The target is acyl carrier protein from Pseudomonas.

Target sequence: MEQNIESRVKKLIAENLYIKDEEGNQVEVEVRNESSFVDDLGADSLQTSLMLMALEEEFELKISDEEAEKFTTVQKVIDYLVIVDELRYADE

Starting antibody Fv, numbered sequentially along each chain: VH: EVQLQQSGTVLARPGASVKMSCEASGYDVPLQRIHWVKQRPGQGLEWIGAISQDTDFTSYIQKFKGKAKLTAVTSTTSVYMELSSLTNEDSAVYYCTLRSKKDPSRYWGQGTLVTVSA VL: EIVLTQSPVTLSVTPGDSVSLSCRASRDVNTYLHWFQQTSHESPRLLIKYASTRVSGIPSRFSGSGSGTDFTLSINSVETEDFGMYFCQQAFVLPVTFGGGTKLEIK

Backbone model:
């Protein structure tokens, strides 16, 4: 369950984040738990918003603007989604 | 069957720190998370954070970053929460809780009462 | 964050009465709303998940309804072991939050 969430998050980030190099070529970026969306993955505010919307759709939740500001790394997103999943009691 | 045993009542002074424990038994250790919840009378419940017993992985809600610290000893079934710089707003019952992968039921400890008074 | 407002704050009843407890969310939480019971000095236990799904082992006198912002926990024919606190919790909008509770007490 926990690993499933981590894999789903990383897959969504990779699918929704296409970074271009200085020449304009599309570059695939390794998504690591400690990756910063801005500093390591090169996401701008629009790409960050689109990734958050994809996460909201995948996990059927809404992330407040206040909480979204706190999701600066991949790990922070994973942390909250694992907690939400455990508090949803989905498999009972 | 999963059981969570928490440490006893704590009386503390403002500005102090306290460390409380939660010992889990009867569950599968790998991939288990121990969650911590605060309950003040009339305030409902507040989720604090979680720790994986096997990896020392921690997660906190922003409100409790710097206030609460979760630790575990890798070879044991015990986790700990330390609360620092105590104020009267930290007076509450603190629960540890988990959901076993073998049993979909969620289990709660009996709670640790922390009272902060001058 | 989502505020969950529970009403009434206190509900005084006689065993055998049927009651309804309200939980109102400040924004849409879909059906991701759970109900917990906390009786005298015990830890909370989950009664109802996803607004209306009774957890295994919970007596049928407990039922839940609602979606979106307005949710109700109903107890048909309150029994003496039912007195205590009832909390709602939402897990749709981060951060996950709880209501302030309704105290069900004997009249």
């Amino acid at each position: 369950m926990e690993q499933n969430i981590e894999s789903r998050v990383k897959k969504l980030i990779a699918e929704n984040l296409y970074i271009k190099d200085e020449e304009g070529n599309q570059v695939e970026v390794e998504v690591r738990n400690e990756s910063s969306f801005v500093d390591d993955l090169g996401a701008d505010s629009l790409q960050t918003s689109l990734m958050l919307m994809a996460l909201e759709e995948e996990f059927e939740l809404k992330i407040s603007d206040e909480e979204a500001e706190k999701f600066t790394t991949v790990q922070k997103v994973i942390d909250y989604l694992v907690i939400v999943d455990e508090l949803r009691y989905a498999d009972e | 069957e999963v059981q969570l045993q928490q440490s006893g009542t704590v009386l503390a002074r403002p500005g102090a720190s306290v460390k409380m424990s939660c010992e889990a038994s009867g569950y599968d250790v790998p991939l288990q998370r121990i969650h911590w919840v605060k309950q003040r009378p009339g305030q409902g419940l507040e989720w604090i954070g979680a720790i994986s017993q096997d990896t020392d992985f921690t997660s906190y809600i922003q409100k409790f970053k710097g206030k609460a610290k979760l630790t575990a000893v890798t070879s044991t079934t015990s986790v700990y929460m330390e609360l620092s710089s105590l104020t009267n707003e930290d007076s509450a019952v603190y629960y540890c809780t988990l959901r076993s992968k073998k049993d979909p039921s969620r289990y709660w400890g009996q709670g640790t009462l922390v009272t902060v008074s001058a | 964050e989502i505020v969950l407002t529970q009403s009434p704050v206190t509900l005084s009843v006689t065993p055998g009465d049927s009651v309804s407890l309200s939980c109102r969310a400040s924004r849409d939480v879909n059906t991701y709303l759970h109900w917990f019971q906390q009786t005298s000095h015990e830890s909370p236990r989950l009664l109802i998940k996803y607004a209306s799904t009774r957890v295994s082992g919970i007596p049928s006198r407990f039922s839940g309804s609602g979606s979106g912002t307005d949710f109700t926990l109903s107890i048909n024919s309150v029994e003496t072991e039912d007195f205590g606190m009832y909390f709602c919790q939402q897990a749709f909008v981060l951060p996950v939050t709880f209501g302030g509770g309704t105290k069900l007490e004997i009249k």

Every structure and outcome here is computed by comparing predicted complexes, and nothing is measured.

The first trial is VH R99N/VL P95M. VH Arg99, in CDR-H3, packs on the target's Tyr89, and VL Pro95, in CDR-L3, on its Glu67. In silico, affinity falls far below the baseline, which is the starting design. The variant has no reliable pose. Losing arginine's reach or proline's hold on the loop could each explain that.

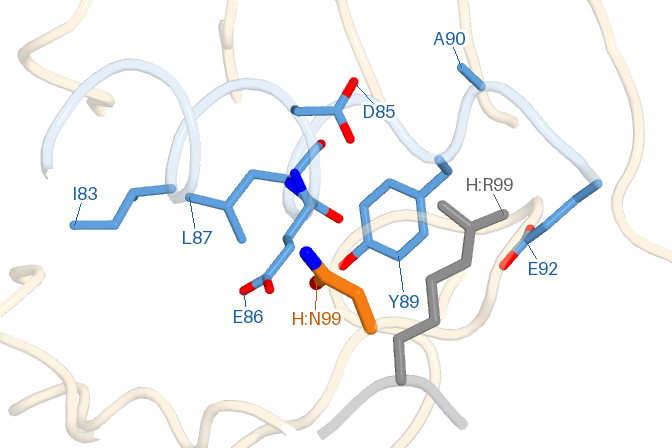
VH R99N laid onto the earlier pose near target Glu86, Leu87 and Tyr89, with the old side chain gray, the new one orange and target residues blue. Here and below, any dashes link polar atoms that lie close in one sampled model; the text goes by what most predictions agree on, which may be fewer bonds.

VH F57G/VL P95I replaces the same proline along with VH Phe57, a CDR-H2 residue resting on the target's helical Gln75 and Asp79. Predicted binding goes down sharply, again without a trustworthy pose. Glycine removes the ring and loosens the backbone. Both trials so far also remove VL Pro95, which makes it a suspect, though neither tests it alone.

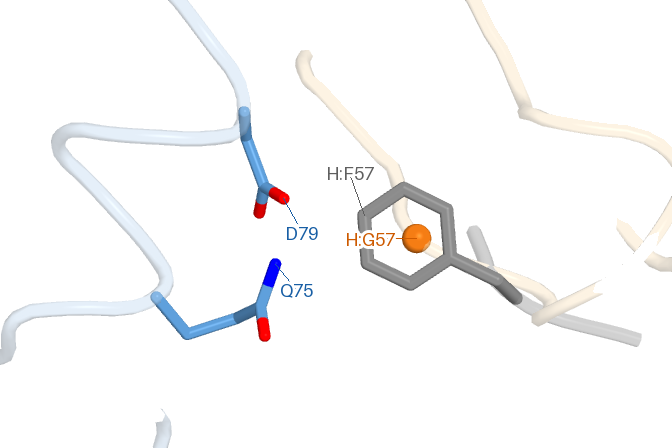
VH F57G laid onto the earlier pose, with target Gln75 and Asp79.

Next is VL F92H, in CDR-L3. The phenylalanine lies against the target's Glu60, Leu61 and Lys62 loop and makes a backbone hydrogen bond with Lys62. The variant behaves as a weaker binder in the model. Histidine keeps that bond and adds one to the Glu60 backbone, but the packing disappears. In this pose, the extra bond apparently doesn't make up for it.

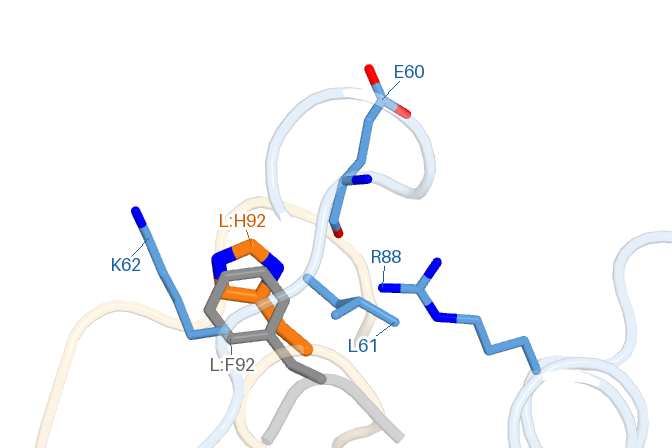
VL F92H with target Glu60, Leu61, Lys62 and Arg88.

VL L94T changes a CDR-L3 leucine that packs on the target's Leu61, Ile63, Glu67, Tyr80 and Val84, while its backbone bonds to Lys62 and Ser64. This one is a drop, predicted to bind worse. Its pose is uncertain, but threonine is probably too short and polar for such a largely hydrophobic spot.

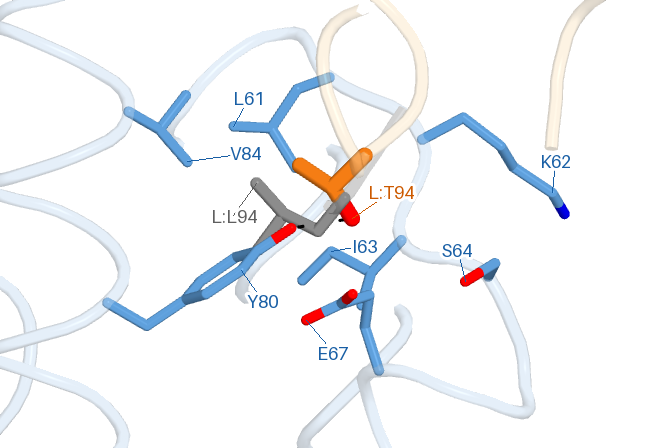
VL L94T with target Leu61, Ile63, Glu67, Tyr80 and Val84.

VL F92M returns to the phenylalanine on the target's Glu60 to Lys62 loop. In a word, the prediction is worse. No dependable pose emerges to explain why. Methionine is hydrophobic too, so that property alone seems insufficient here in the starting design.

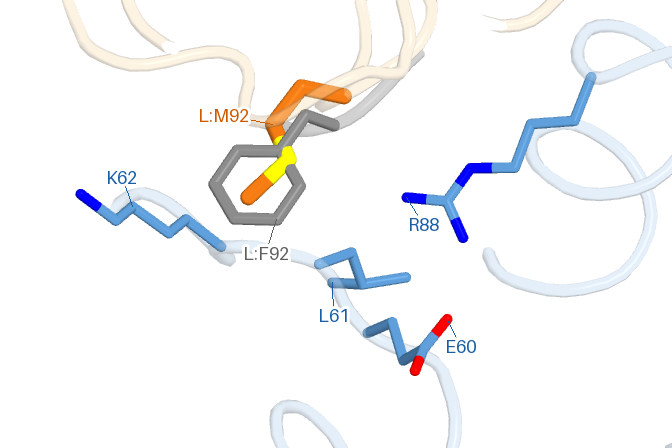
VL F92M with target Glu60, Leu61, Lys62 and Arg88.

VH R33P replaces a CDR-H1 arginine that packs on the target's Glu2 and Val82 and forms salt bridges with Glu2 and Glu86. Checked in silico, it looks like an upgrade, and it becomes the baseline. Proline gives up the salt bridges and sits on the target helix at Val82, Ile83 and Glu86. The interface shifts as well: VH Thr55 now packs on target Gln75 and Asp79, while VL Phe36 leaves target Tyr89, and VH Asp54 comes close to the like-charged Asp79. My guess is that a compact, nonpolar side chain lets the helix seat better.

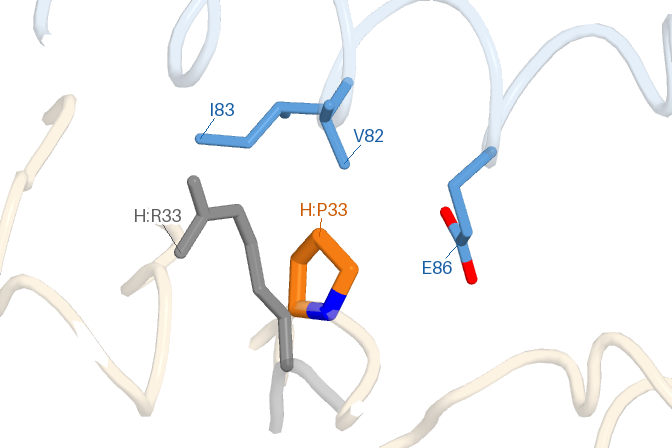
VH R33P with target Val82, Ile83 and Glu86, the old binder laid onto the new pose.

Then comes VL L94R. In the shifted pose, the leucine touches the target's Tyr80, Ile83 and Val84. Computed affinity declines steeply from the baseline, and the model can't place the variant with confidence. Burying a charge among those side chains is likely costly. As with threonine, a polar residue seems a poor substitute for this leucine.

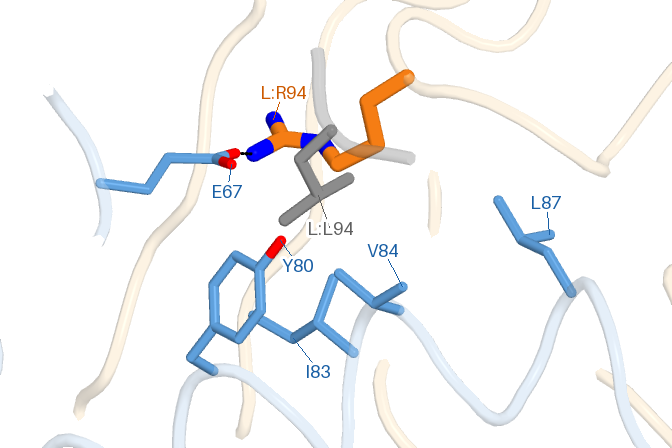
VL L94R with target Glu67, Tyr80, Ile83, Val84 and Leu87.

In VH F57Y/VL V55M, VH Phe57 starts out spanning the target's Lys70, Lys76, Asp79, Tyr80 and Ile83, while VL Val55, in CDR-L2, has no steady target contact. Predicted binding goes up, and both swaps join the baseline. Tyrosine keeps that packing except on Lys70, and methionine stays off the target too. A ring with a hydroxyl plausibly suits a hydrophobic patch edged with charges, but the contacts show no clear cause, and an indirect effect of the methionine remains possible.

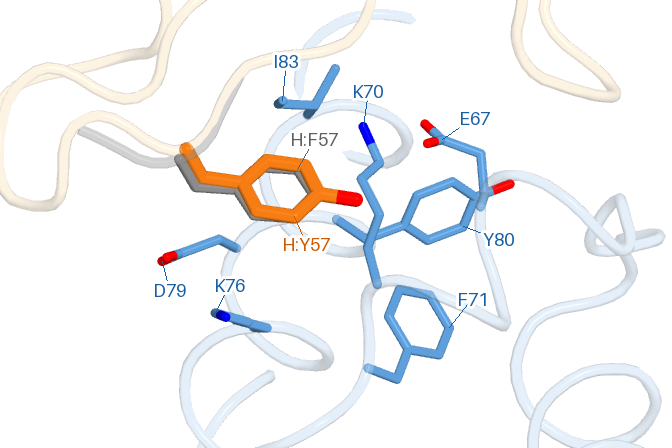
VH F57Y with target Glu67, Lys70, Lys76, Asp79, Tyr80 and Ile83.

VH S52I enlarges a CDR-H2 serine that only grazes the target's Asp79. The variant is modelled as equivalent to the baseline and isn't kept. Isoleucine packs on target Asp79, Val82 and Ile83, but VH Ser59 loses its hydrogen bond to target Glu67. The two effects may cancel.

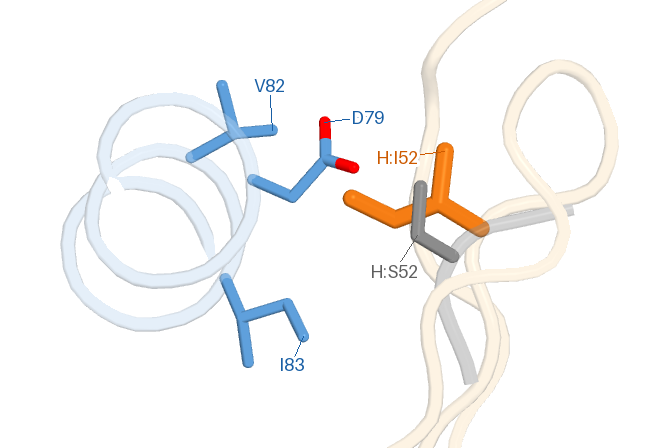
VH S52I with target Asp79, Val82 and Ile83.

VH A50N/VL V96K changes two small nonpolar residues. VH Ala50, in CDR-H2, touches the target's Ile83, and VL Val96, in CDR-L3, its Leu87. The pair is a drop, expected to bind far worse, and no convincing pose is found. Each swap aims a larger, polar group at a hydrophobic side chain on the helix, so either could be responsible.

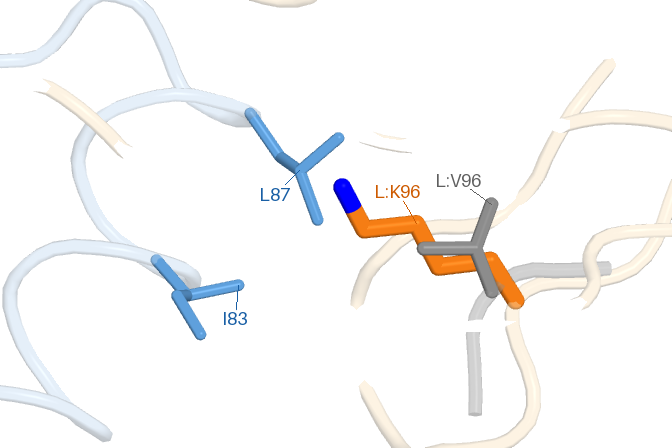
VL V96K laid onto the earlier pose, with target Ile83 and Leu87.

Next is VH P33Y/R99K. VH Pro33 sits on the target's Val82, Ile83 and Glu86, and VH Arg99 now hydrogen-bonds to Glu86 and packs on it and Tyr89. The one-word prediction is worse. Tyrosine keeps the packing and adds a hydrogen bond to target Asp79, while lysine trades the Glu86 bonds for a salt bridge with target Asp91. VH Arg106 also loses its salt bridge to Glu86. The weakened network around that glutamate may outweigh the new contacts, though either swap could be disturbing it.

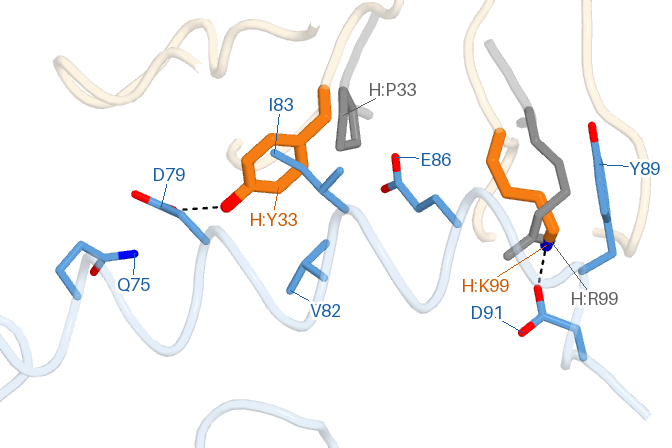
VH P33Y/R99K with target Asp79, Val82, Ile83, Glu86, Tyr89 and Asp91.

VH P33V/VL V93E pairs another change to that proline with one in CDR-L3, where VL Val93 packs on the target's Lys62. In silico it looks like an upgrade, so both swaps go into the baseline. Each new residue touches the same partners as the old one, leaving the contacts little to explain. Valine is still compact and nonpolar, and glutamate could complement the lysine's charge, although no salt bridge appears.

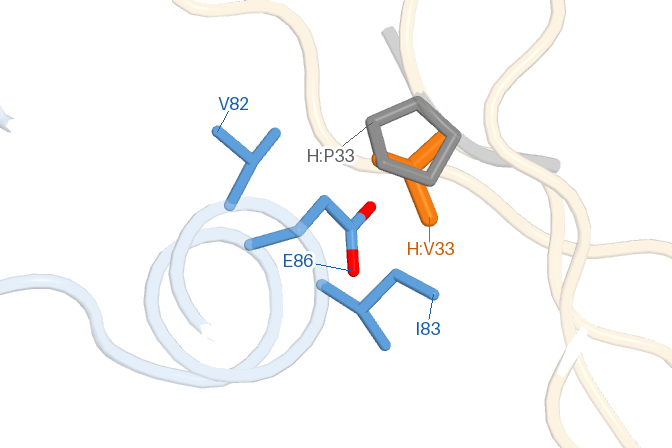
VH P33V with target Val82, Ile83 and Glu86.

VH V33P/VL F92K puts proline back in place of the valine on the target's Val82, Ile83 and Glu86. It also replaces VL Phe92, which still covers the Glu60 to Lys62 loop but now bonds through its backbone to target Arg88. Computed affinity is on par with the baseline, which stands. Proline packs as valine does. Lysine keeps the Arg88 bond but packs only on Leu61. VL Glu93 gains a hydrogen bond to the target's Lys62 backbone, perhaps offsetting the bonds VH Arg99 loses to target Asp85.

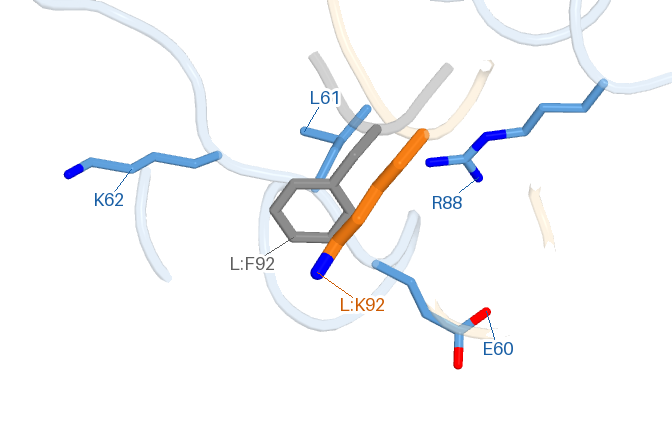
VL F92K with target Glu60, Leu61, Lys62 and Arg88.

In VH R99F/VL A91G, the outgoing arginine has a salt bridge to the target's Asp85, hydrogen bonds to the Asp85 and Glu86 backbone, and packing on Glu86 and Tyr89. VL Ala91, in CDR-L3, packs on target Leu87 and bonds through its backbone to Arg88. Predicted binding goes down. Phenylalanine touches only Leu87, and glycine hardly reaches the target. A plain ring cannot replace arginine's charge and hydrogen bonds at this acidic helix end, though the glycine could contribute too.

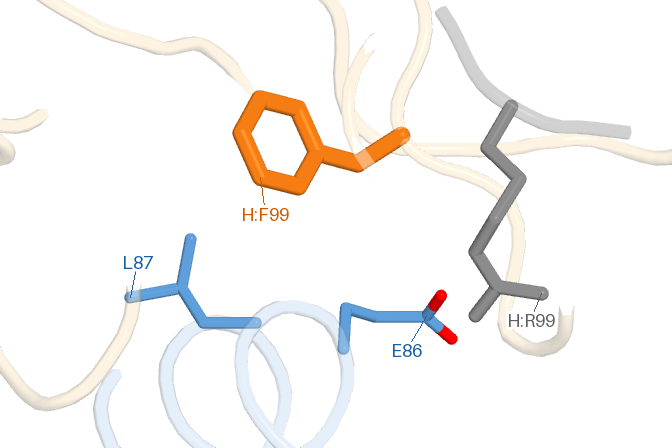
VH R99F with target Glu86 and Leu87, the old binder laid onto the new pose.

VH H35Y/T55Y introduces two tyrosines. VH His35, in CDR-H1, hydrogen-bonds to the target's Glu86 and packs on Leu87. VH Thr55, in CDR-H2, packs on target Gln75 and Asp79 and hydrogen-bonds to the latter. The variant is modelled as a badly compromised binder. Both hydrogen bonds vanish, leaving only packing on Leu87 and Asp79. The larger rings probably can't put their hydroxyls where those acids need them.

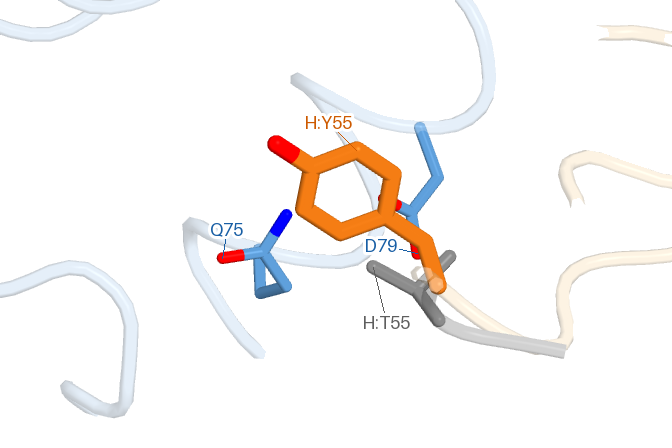
VH T55Y with target Gln75 and Asp79.

VL F92K by itself replaces the ring on the target's Glu60 to Lys62 loop while leaving VH Val33 in place. The prediction is no gain, no loss, so the baseline holds. Lysine again keeps Leu61 and the Arg88 bond, and VL Glu93 again reaches the target's Lys62 backbone. The ring seems less important than in the starting design, perhaps because the pose and its neighbor have changed. Since the outcome is similar with proline or valine at VH 33, VL V93E is the likelier source of the earlier gain.

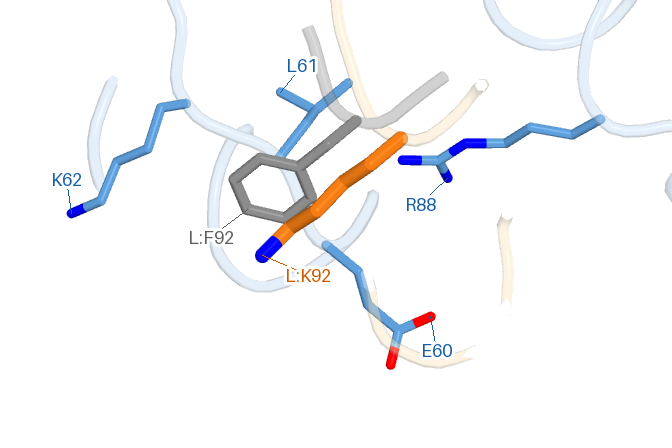
VL F92K with target Glu60, Leu61, Lys62 and Arg88.

VL A91G/F92K changes both the alanine on the target's Leu87 and the phenylalanine on the Glu60 to Lys62 loop. Summed up in a word, the prediction is neutral, and neither swap is kept. Glycine only brushes target Val84, Leu87 and Arg88, while lysine retains just its backbone bond to Arg88. The alanine's methyl appears dispensable here, which points to VH R99F as the main problem in their earlier pairing.

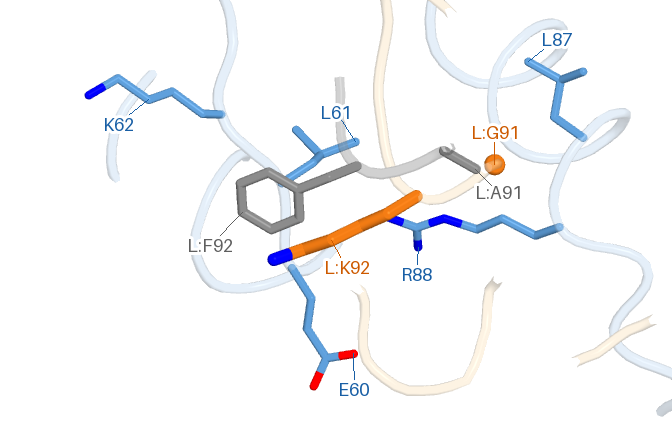
VL A91G/F92K with target Glu60, Leu61, Lys62, Leu87 and Arg88.

The best design overall carries VH R33V/F57Y and VL V55M/V93E. It is predicted to bind far better than the start, with a confidently modelled interface.

Final sequence: VH: EVQLQQSGTVLARPGASVKMSCEASGYDVPLQVIHWVKQRPGQGLEWIGAISQDTDYTSYIQKFKGKAKLTAVTSTTSVYMELSSLTNEDSAVYYCTLRSKKDPSRYWGQGTLVTVSA VL: EIVLTQSPVTLSVTPGDSVSLSCRASRDVNTYLHWFQQTSHESPRLLIKYASTRMSGIPSRFSGSGSGTDFTLSINSVETEDFGMYFCQQAFELPVTFGGGTKLEIK

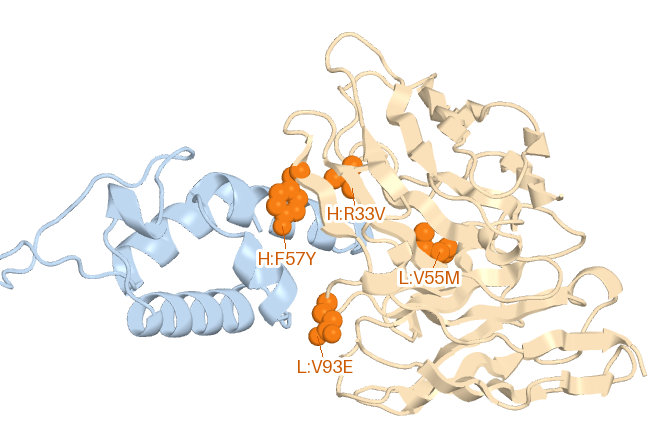
The whole final complex, target in pale blue and binder in pale orange, with side chains that differ from the start as orange spheres.

The predictions favor a binder that covers the hydrophobic face of the target's helix at Tyr80, Val82, Ile83, Val84 and Leu87. That means leucine at VL 94, compact valine or proline at VH 33, and an aromatic ring at VH 57, where the final tyrosine also hydrogen-bonds to target Glu67. Small nonpolar residues at VH 50 and VL 96 fit the same picture, although they were only changed together.

Around that face, the modelled interface relies on well-placed polar partners. VH Arg99, Arg106 and His35 engage the acidic helix end at Asp85 and Glu86, and VH Thr55 bonds to Asp79. VL Tyr32, His34, Lys49 and Tyr50 gather around the target's Arg88 and Tyr89, and glutamate at VL 93 appears to suit its Lys62. VL 91 and 92 tolerate some change in the later pose.

The predictions argue against polar or charged side chains facing the hydrophobic patch, and against trading short hydrogen-bonding residues for bulky rings. On the evidence of paired swaps, they also favor keeping VH Arg99 and VL Pro95. Extra contacts alone don't ensure a predicted gain, particularly when bonds to the target's acidic residues are lost along the way.